# Substitutions in an antibody Fv against an ArsR/SmtB metalloregulator

The target was an ArsR/SmtB family metalloregulatory transcription factor from the Bacillus cereus group.

Target sequence: MTTTKTISIETYEEKAEMLKLMGHPVRLKMLQGLINGPKNVSTIQSELDLPQSTISQHLGKLKSAKIVSSDRKGLEIFYQVRSADVKSLVDVLL

Starting Fv, numbered sequentially along each chain: VH: EVQLVQSGAEVKKPGESLKISCKGSGYSFTKHKVSWVRQMPGKGLEWMGFIRPSNSNINYAPSFQGQVTISADKSISTAYLQWSSLKASDTAMYYCARGGLNSLLGGLDSWGQGTLVTVSS VL: DIQMTQSPSSLSASVGDRVTITCRASQSIDSFLAWYQQKPGKAPKLLIYAADNLQSGVPSRFSGSGSGTDFTLTISSLQPEDFATYYCQQLWQYPWTFGQGTKVEIK

Backbone model:
């Protein structure tokens, strides 16, 4: 594997922030579930067995960091992982 | 050097149970996901699911959820596919396949020879 | 589920021809696509991973290209041993769906 020494400091900062936000047991489990496909909050809550307010706070952190995105499908909002880096990390780790 | 060796062909009647095996060698078995892939006679490939043996993480394709059981015994480097009650529609070739260390990027890089399962009255 | 649609379903070509098989995903899969070759009575064999990377031991006449939703497998000069069915598979999102296959026959 060849690495380049021209990677910008901004890139290192972005990847470090992504790793920090992933570095929580609830968020890791949440991301693993979202790799399977888009899910609404009630499905995520059912899988994690945590209060909806807790689920929404973690989703908010992931969304603000652009690790996940949300789409409206009918009357519901679904979340999905959009970062290829995150999918790859979850695949390697879990 | 990497090898996946599957158990032999099976002829069964509807309602019988069956457990087929896939033994890995020549690599670190627990570091790679093992997928099962069905191919019905004259048809294409269908991904059924995987197991990661190191932590027993299992993911089933929706159409196979509740229809089969995927498992592994890491002490003997073997993955299993199991039916509690076979149907005639389960007649197919079943492959096991190893994912690369990053299976999203590396795909299914080594395949077993297949196990033909025939279910008829 | 992400649907993978291959074109054509079958084709006949002569030795030496350039053969192109396409695979279209129902949504973006980035570059998380693999191509497989399956000869009659045999297990599938990985040809291309991550859309455009040639697997070790695969002849250089095989190449892959594309990203997003549209992908192509190319055989630059078809050989008699390339008679087979070819499948794409997306690995972006579970379930890891395959295309329906493209059968290549040698004239």
């Amino acid at each position: 594997m060849t690495t380049t020494k021209t990677i910008s400091i901004e890139t290192y900062e972005e990847k470090a922030e992504m790793l920090k936000l992933m570095g929580h047991p609830v968020r890791l489990k949440m991301l693993q579930g979202l790799i399977n496909g888009p899910k609404n909050v009630s499905t995520i809550q059912s899988e994690l067995d945590l209060p909806q307010s807790t689920i929404s706070q973690h989703l908010g952190k992931l969304k603000s960091a652009k690790i996940v995105s949300s789409d409206r499908k009918g009357l519901e909002i679904f979340y999905q992982v959009r970062s290829a880096d995150v999918k790859s990390l979850v695949d390697v780790l879990l | 050097e990497v090898q996946l060796v599957q158990s032999g062909a099976e002829v069964k009647k509807p309602g019988e149970s069956l457990k087929i095996s896939c033994k890995g060698s020549g690599y670190s078995f627990t570091k790679h996901k093992v997928s099962w892939v069905r191919q019905m006679p004259g048809k294409g490939l269908e991904w059924m699911g995987f197991i990661r043996p190191s932590n027993s993480n299992i993911n089933y394709a929706p159409s196979f959820q509740g229809q089969v059981t995927i498992s592994a015994d890491k002490s003997i480097s073997t993955a299993y596919l199991q039916w509690s009650s076979l149907k005639a529609s389960d007649t197919a070739m079943y492959y096991c396949a190893r994912g690369g260390l990053n299976s999203l990027l590396g795909g299914l890089d080594s395949w077993g020879q297949g196990t033909l399962v025939t279910v008829s009255s | 589920d992400i649907q993978m649609t291959q074109s054509p379903s079958s084709l006949s070509a002569s030795v030496g021809d350039r053969v192109t098989i396409t695979c279209r995903a129902s949504q973006s899969i980035d570059s998380f696509l693999a191509w497989y070759q399956q000869k009659p009575g045999k297990a599938p064999k990985l040809l291309i991973y991550a859309a455009d990377n040639l697997q070790s031991g695969v002849p250089s006449r095989f190449s892959g290209s594309g990203s997003g939703t549209d992908f192509t497998l190319t055989i630059s000069s078809l050989q008699p041993e390339d008679f087979a069915t070819y499948y794409c598979q997306q690995l972006w999102q579970y379930p890891w769906t395959f295309g329906q296959g493209t059968k290549v026959e040698i004239k």

The structures were predicted, and every binding outcome was inferred from them rather than measured.

## 1. Heavy N102Y and S103E

Together, heavy N102Y and S103E in CDR-H3 had a negative predicted effect. Heavy N102 had rested against target V92, while heavy S103 hydrogen-bonded to target D91 through both backbone and side chain. The variant could not be placed reliably, but swapping a hydroxyl for a carboxylate beside D91 plausibly introduced repulsion.

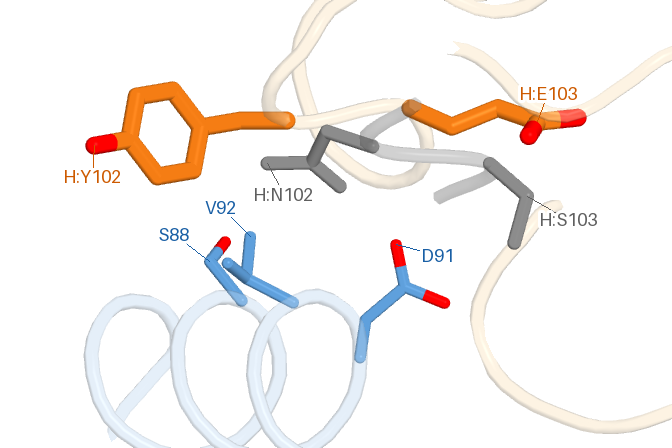
Heavy N102Y and S103E, with old side chains gray, new ones orange, and target S88, D91 and V92 blue. Each close-up shows one of several predicted models, with close polar atoms joined by dashes; the text counts only contacts that most of the models share.

## 2. Heavy L104K and light W92Q

Heavy L104K with light W92Q was predicted to diminish binding. Heavy L104 had packed against target K87 and D91, and light W92 against A84 and K87. No dependable pose emerged; flexible polar side chains may have covered this helical surface less well.

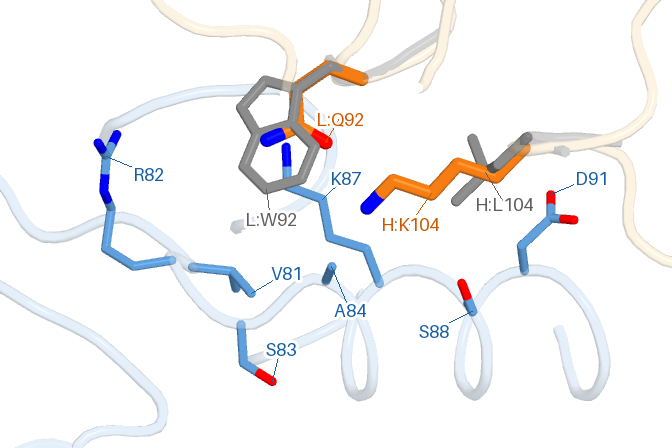
Heavy L104K and light W92Q overlaid on the parent pose, near target A84, K87 and D91.

## 3. Heavy L104M and light Y94N

With heavy L104M and light Y94N, the modelled interface improved, and this variant became the parent sequence. Methionine preserved leucine's packing and backbone hydrogen bond to target D91. In CDR-L3, asparagine gave up tyrosine's contact with target I35 but stayed against N36, gaining a backbone-to-backbone hydrogen bond there. The smaller residue may have let the main chains approach, although neither substitution was tested alone.

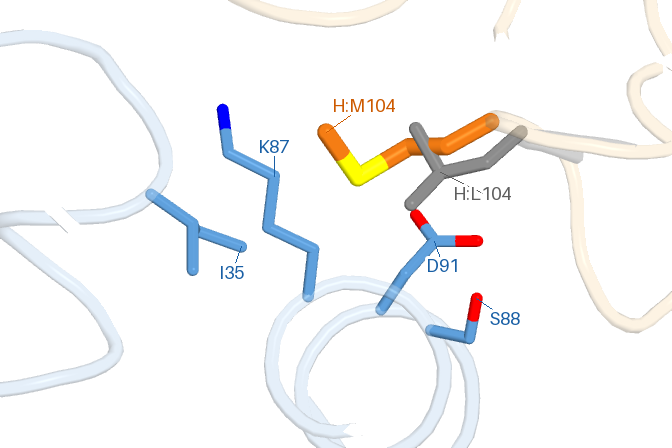
Heavy L104M beside target I35, K87, S88 and D91.

## 4. Heavy N102L and light W92Y

The predicted effect of heavy N102L plus light W92Y was strongly negative. In the parent, heavy N102 hydrogen-bonded to target S88, and light W92 spanned R82, A84 and K87. Leucine cannot make that bond and tyrosine offers a smaller ring, but without a trustworthy pose both explanations remained tentative.

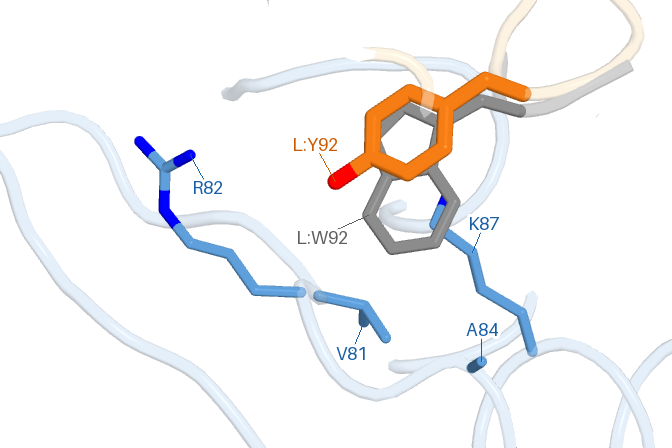
Light W92Y near target V81, R82, A84 and K87.

## 5. Heavy S103K and M104A

Heavy S103K and M104A were predicted to diminish binding. They removed the hydroxyl bonded to target D91 and most of the side chain lying across K87 and D91. The variant's placement was uncertain, so nothing showed that lysine could compensate by pairing with the aspartate.

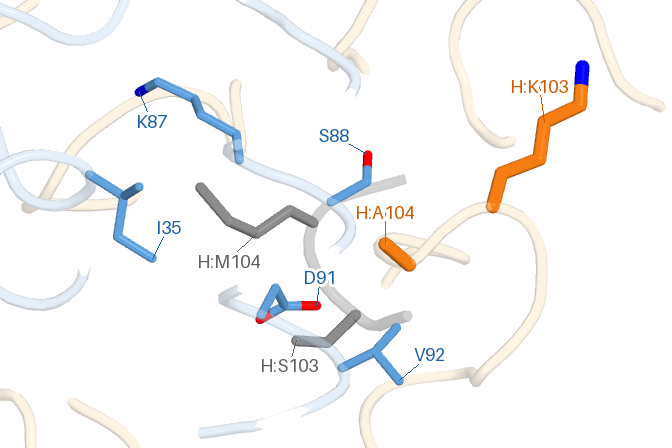
Heavy S103K and M104A superimposed on the parent pose, near target K87, D91 and V92.

## 6. Heavy N59L

Heavy N59L, in CDR-H2, was predicted to boost binding greatly and entered the parent sequence. Asparagine had hydrogen-bonded to target N36; leucine packed against it instead. Here the gain belonged to a single substitution. A surface hydrogen bond competes with water, so burying a nonpolar side chain may have been worth more, even against a polar partner.

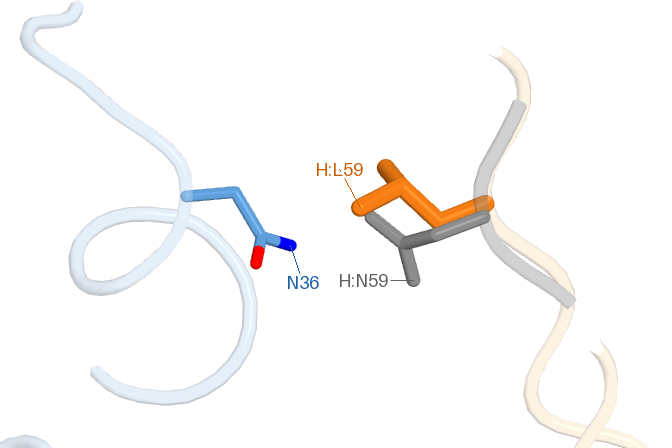
Heavy N59L beside target N36.

## 7. Heavy L105R and light Q93N

Combining heavy L105R with light Q93N had a positive predicted effect, and both were carried forward. Heavy position 105 only grazed target S88 before and after. Light N93 kept glutamine's contact with target G37 and added packing against N36 and a hydrogen bond to K87. That bridge offered a plausible explanation, though the arginine's contribution could not be separated.

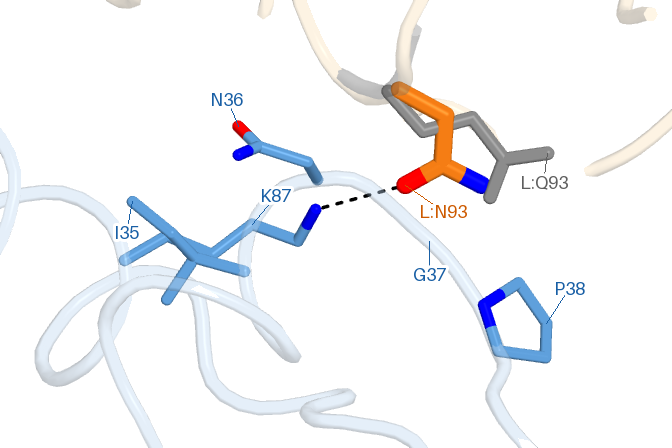
Light Q93N among target N36, G37, P38 and K87.

## 8. Heavy N102P

Heavy N102P left predicted binding essentially unchanged and was not adopted. Proline retained contact with target S88 and V92 and added D91, but lost the S88 hydrogen bond. Heavy R52 also lost its bond to the target L94 backbone. Extra packing or a stiffer loop may have offset those losses.

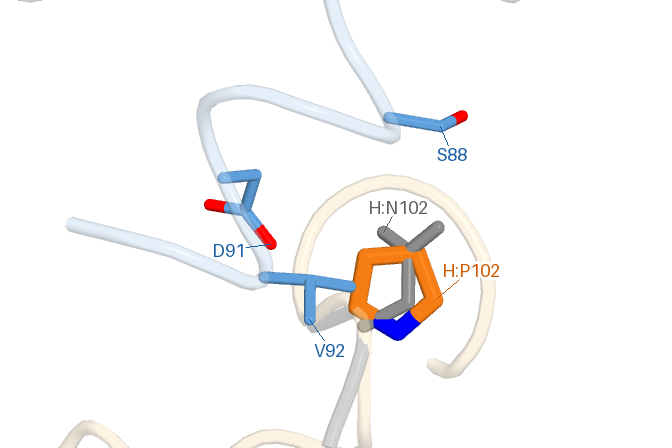
Heavy N102P beside target S88, D91 and V92.

## 9. Heavy R52D and light N93T

With heavy R52D and light N93T, the modelled interface deteriorated sharply. Arginine had hydrogen-bonded to the backbone of target D91, V92 and L94; aspartate, a poor partner for carbonyls at a helix's C-terminal end, held no stable contact. Threonine merely brushed target N36, G37 and P38 and lacked the K87 bond. The pose shifted, and heavy N57, N102 and M104 lost interactions too.

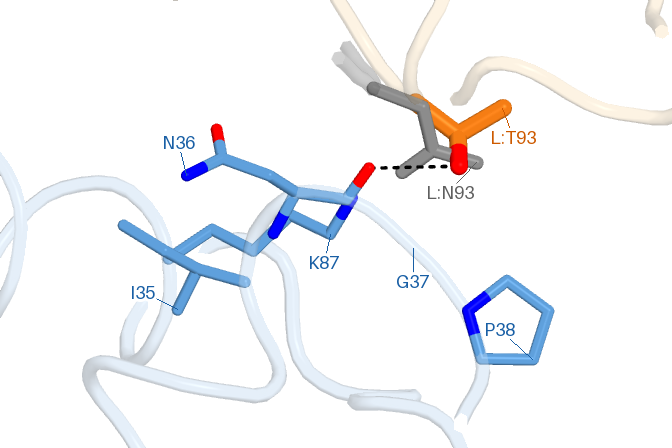
Light N93T near target N36, G37, P38 and K87.

## 10. Heavy M104Y and light F32Y

Heavy M104Y and light F32Y had a strongly negative predicted effect. Heavy Y104 gained packing against target I35 and a hydrogen bond to N36, while light Y32 in CDR-L1 stayed on A84 and K87. However, heavy N102 lost its packing against S88 and V92, and light N93 its K87 bond. The added bulk may have displaced these neighbours.

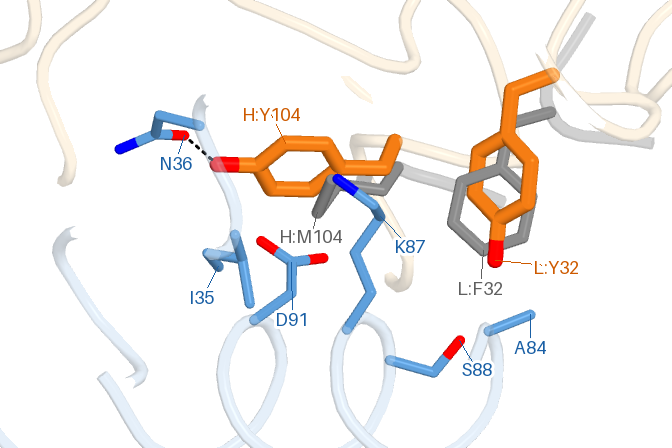
Heavy M104Y and light F32Y with target I35, N36, A84, K87 and D91.

## 11. Heavy N57H and light W92E

Pairing heavy N57H with light W92E was predicted to diminish binding severely. Heavy N57, in CDR-H2, had hydrogen-bonded to the target L94 backbone. Glutamate might seem suited to target R82 and K87, but it lacks the broad ring that had rested against them. With no reliable pose, the cause stayed unresolved.

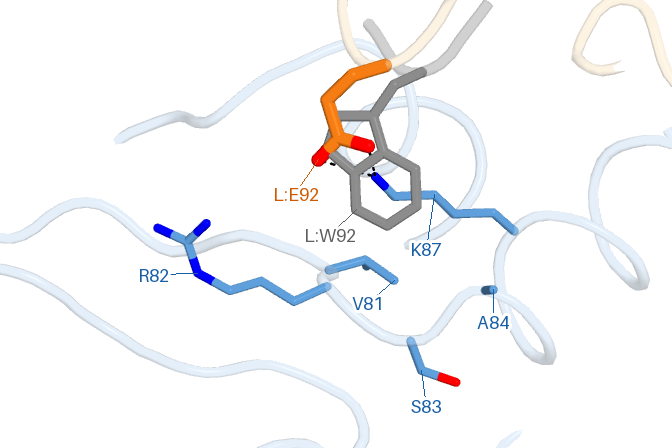
Light W92E near target R82, A84 and K87.

## 12. Heavy M104F and light W92F

After heavy M104F and light W92F, the modelled interface deteriorated markedly. Heavy F104 reached target I35 but lost the backbone bond to D91, and light F92 no longer covered A84. Heavy R52 and N57 lost bonds to the V92 and L94 backbones, respectively. A new salt bridge from heavy R52 to D91 and a backbone bond from light S28 to R82 apparently could not compensate.

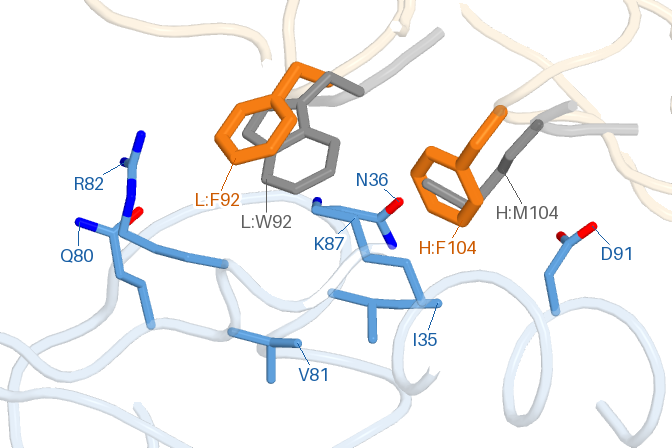
Heavy M104F and light W92F with target I35, R82, K87 and D91.

## 13. Heavy N57D

For heavy N57D, the predicted effect was negative. Aspartate only skimmed target Q32 and L94, and the hydrogen bond to the L94 backbone disappeared, as did heavy R52's bond to V92. Since the two side chains are similar in size, the amide's ability to donate a hydrogen bond probably mattered.

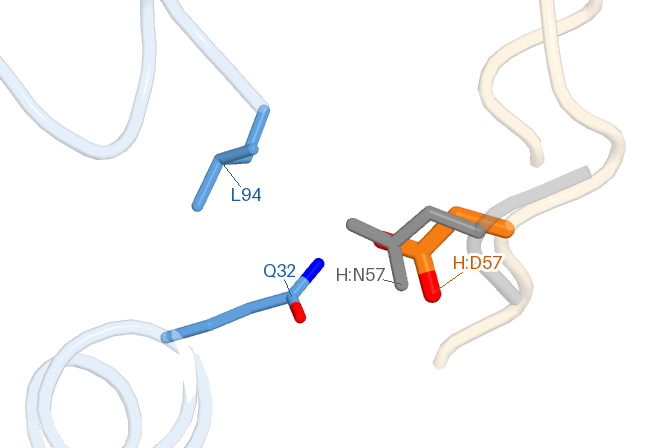
Heavy N57D beside target Q32 and L94.

## 14. Heavy M104E and light N94S

Heavy M104E with light N94S was predicted to diminish binding substantially. Glutamate brought negative charge close to target D91 and lost both the K87 packing and the backbone bond. Serine kept the main-chain bond with target N36 but not the packing. Heavy R52, N57 and N102 also lost hydrogen bonds, consistent with repulsion unsettling the site.

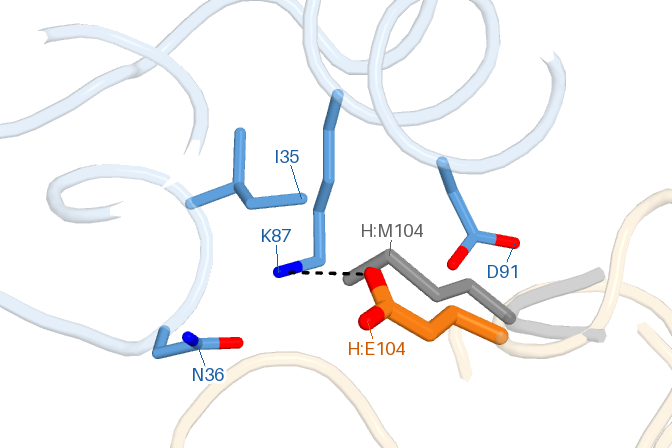
Heavy M104E among target I35, N36, K87 and D91.

## 15. Heavy L59F and L101H

The predicted effect of heavy L59F and L101H was strongly negative. Local contacts did not explain it: heavy F59 still lay against target N36, and heavy H101 remained marginal to D91 and V92. Elsewhere, light N94 gained a bond to N36, but heavy S103 lost one to D91, and light F32 and N93 lost some packing, suggesting an indirect disturbance.

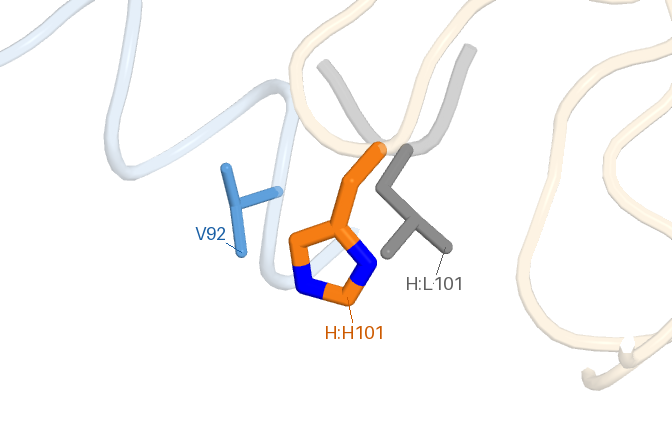
Heavy L101H near target V92.

## 16. Heavy L101R and light D30F

With heavy L101R and light D30F, the modelled interface deteriorated greatly. Heavy L101 had scarcely reached target D91 and V92, and light D30 only grazed A84. Those faint contacts did not account for the result, and the variant yielded no credible pose.

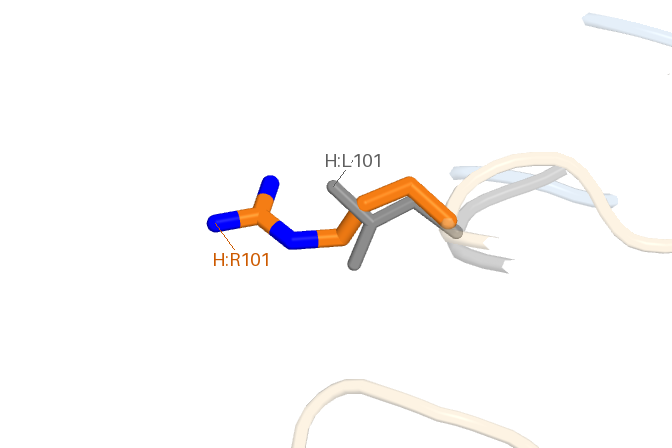
Heavy L101R, with no target residue near enough to draw.

## 17. Heavy N57L

Heavy N57L was predicted to diminish binding. Leucine settled against target Q32 instead of bonding to the L94 backbone, and heavy R52 again lost its V92 bond. An acidic and a nonpolar replacement had now cost the same bonds, supporting a specific role for the amide.

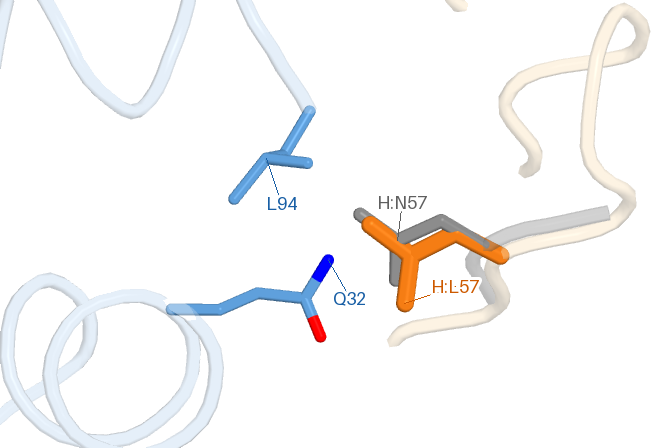
Heavy N57L beside target Q32 and L94.

## The final design and what the predictions favored

Variant 7 was the best overall, with far better predicted binding than the start and a confidently modelled interface. It carried heavy N59L, L104M and L105R, and light Q93N and Y94N.

Final Fv: VH: EVQLVQSGAEVKKPGESLKISCKGSGYSFTKHKVSWVRQMPGKGLEWMGFIRPSNSNILYAPSFQGQVTISADKSISTAYLQWSSLKASDTAMYYCARGGLNSMRGGLDSWGQGTLVTVSS VL: DIQMTQSPSSLSASVGDRVTITCRASQSIDSFLAWYQQKPGKAPKLLIYAADNLQSGVPSRFSGSGSGTDFTLTISSLQPEDFATYYCQQLWNNPWTFGQGTKVEIK

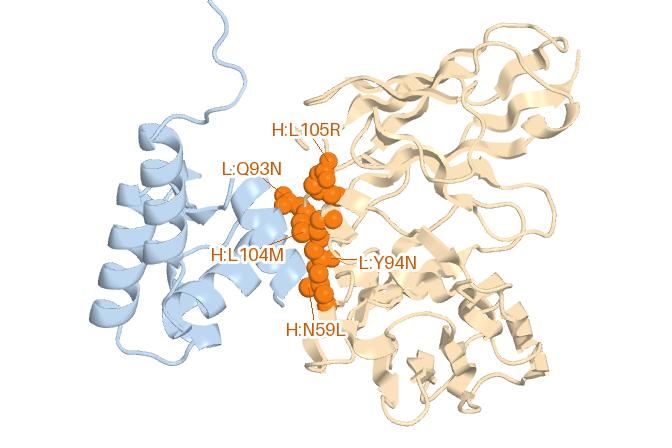
The final complex, with the target pale blue, the binder pale orange, and side chains differing from the start as orange spheres.

Around target D91 and the adjoining C terminus, the predictions favored positive charge and hydrogen-bond donors. Heavy K33 formed a salt bridge with D91, heavy S103 hydrogen-bonded to it, and heavy R52 and N57 engaged the target backbone. Heavy position 104 suited a nonpolar, nonaromatic methionine or leucine, while heavy 102 accepted asparagine or proline against S88 and V92.

Across target R82, A84 and K87, the models favored aromatic cover from light W92 and F32. Around target N36, they preferred leucine at heavy 59 and compact asparagines at light 93 and 94.

The predictions argued against acidic residues at heavy 52, 57, 103 and 104, aromatic rings at heavy 104, and replacing light W92 or heavy L101. Apart from heavy 57, those cautions came from paired substitutions, so individual blame remained uncertain. New contacts generally did not pay off in the models when they came at the expense of the hydrogen bonds around target K87 through L94.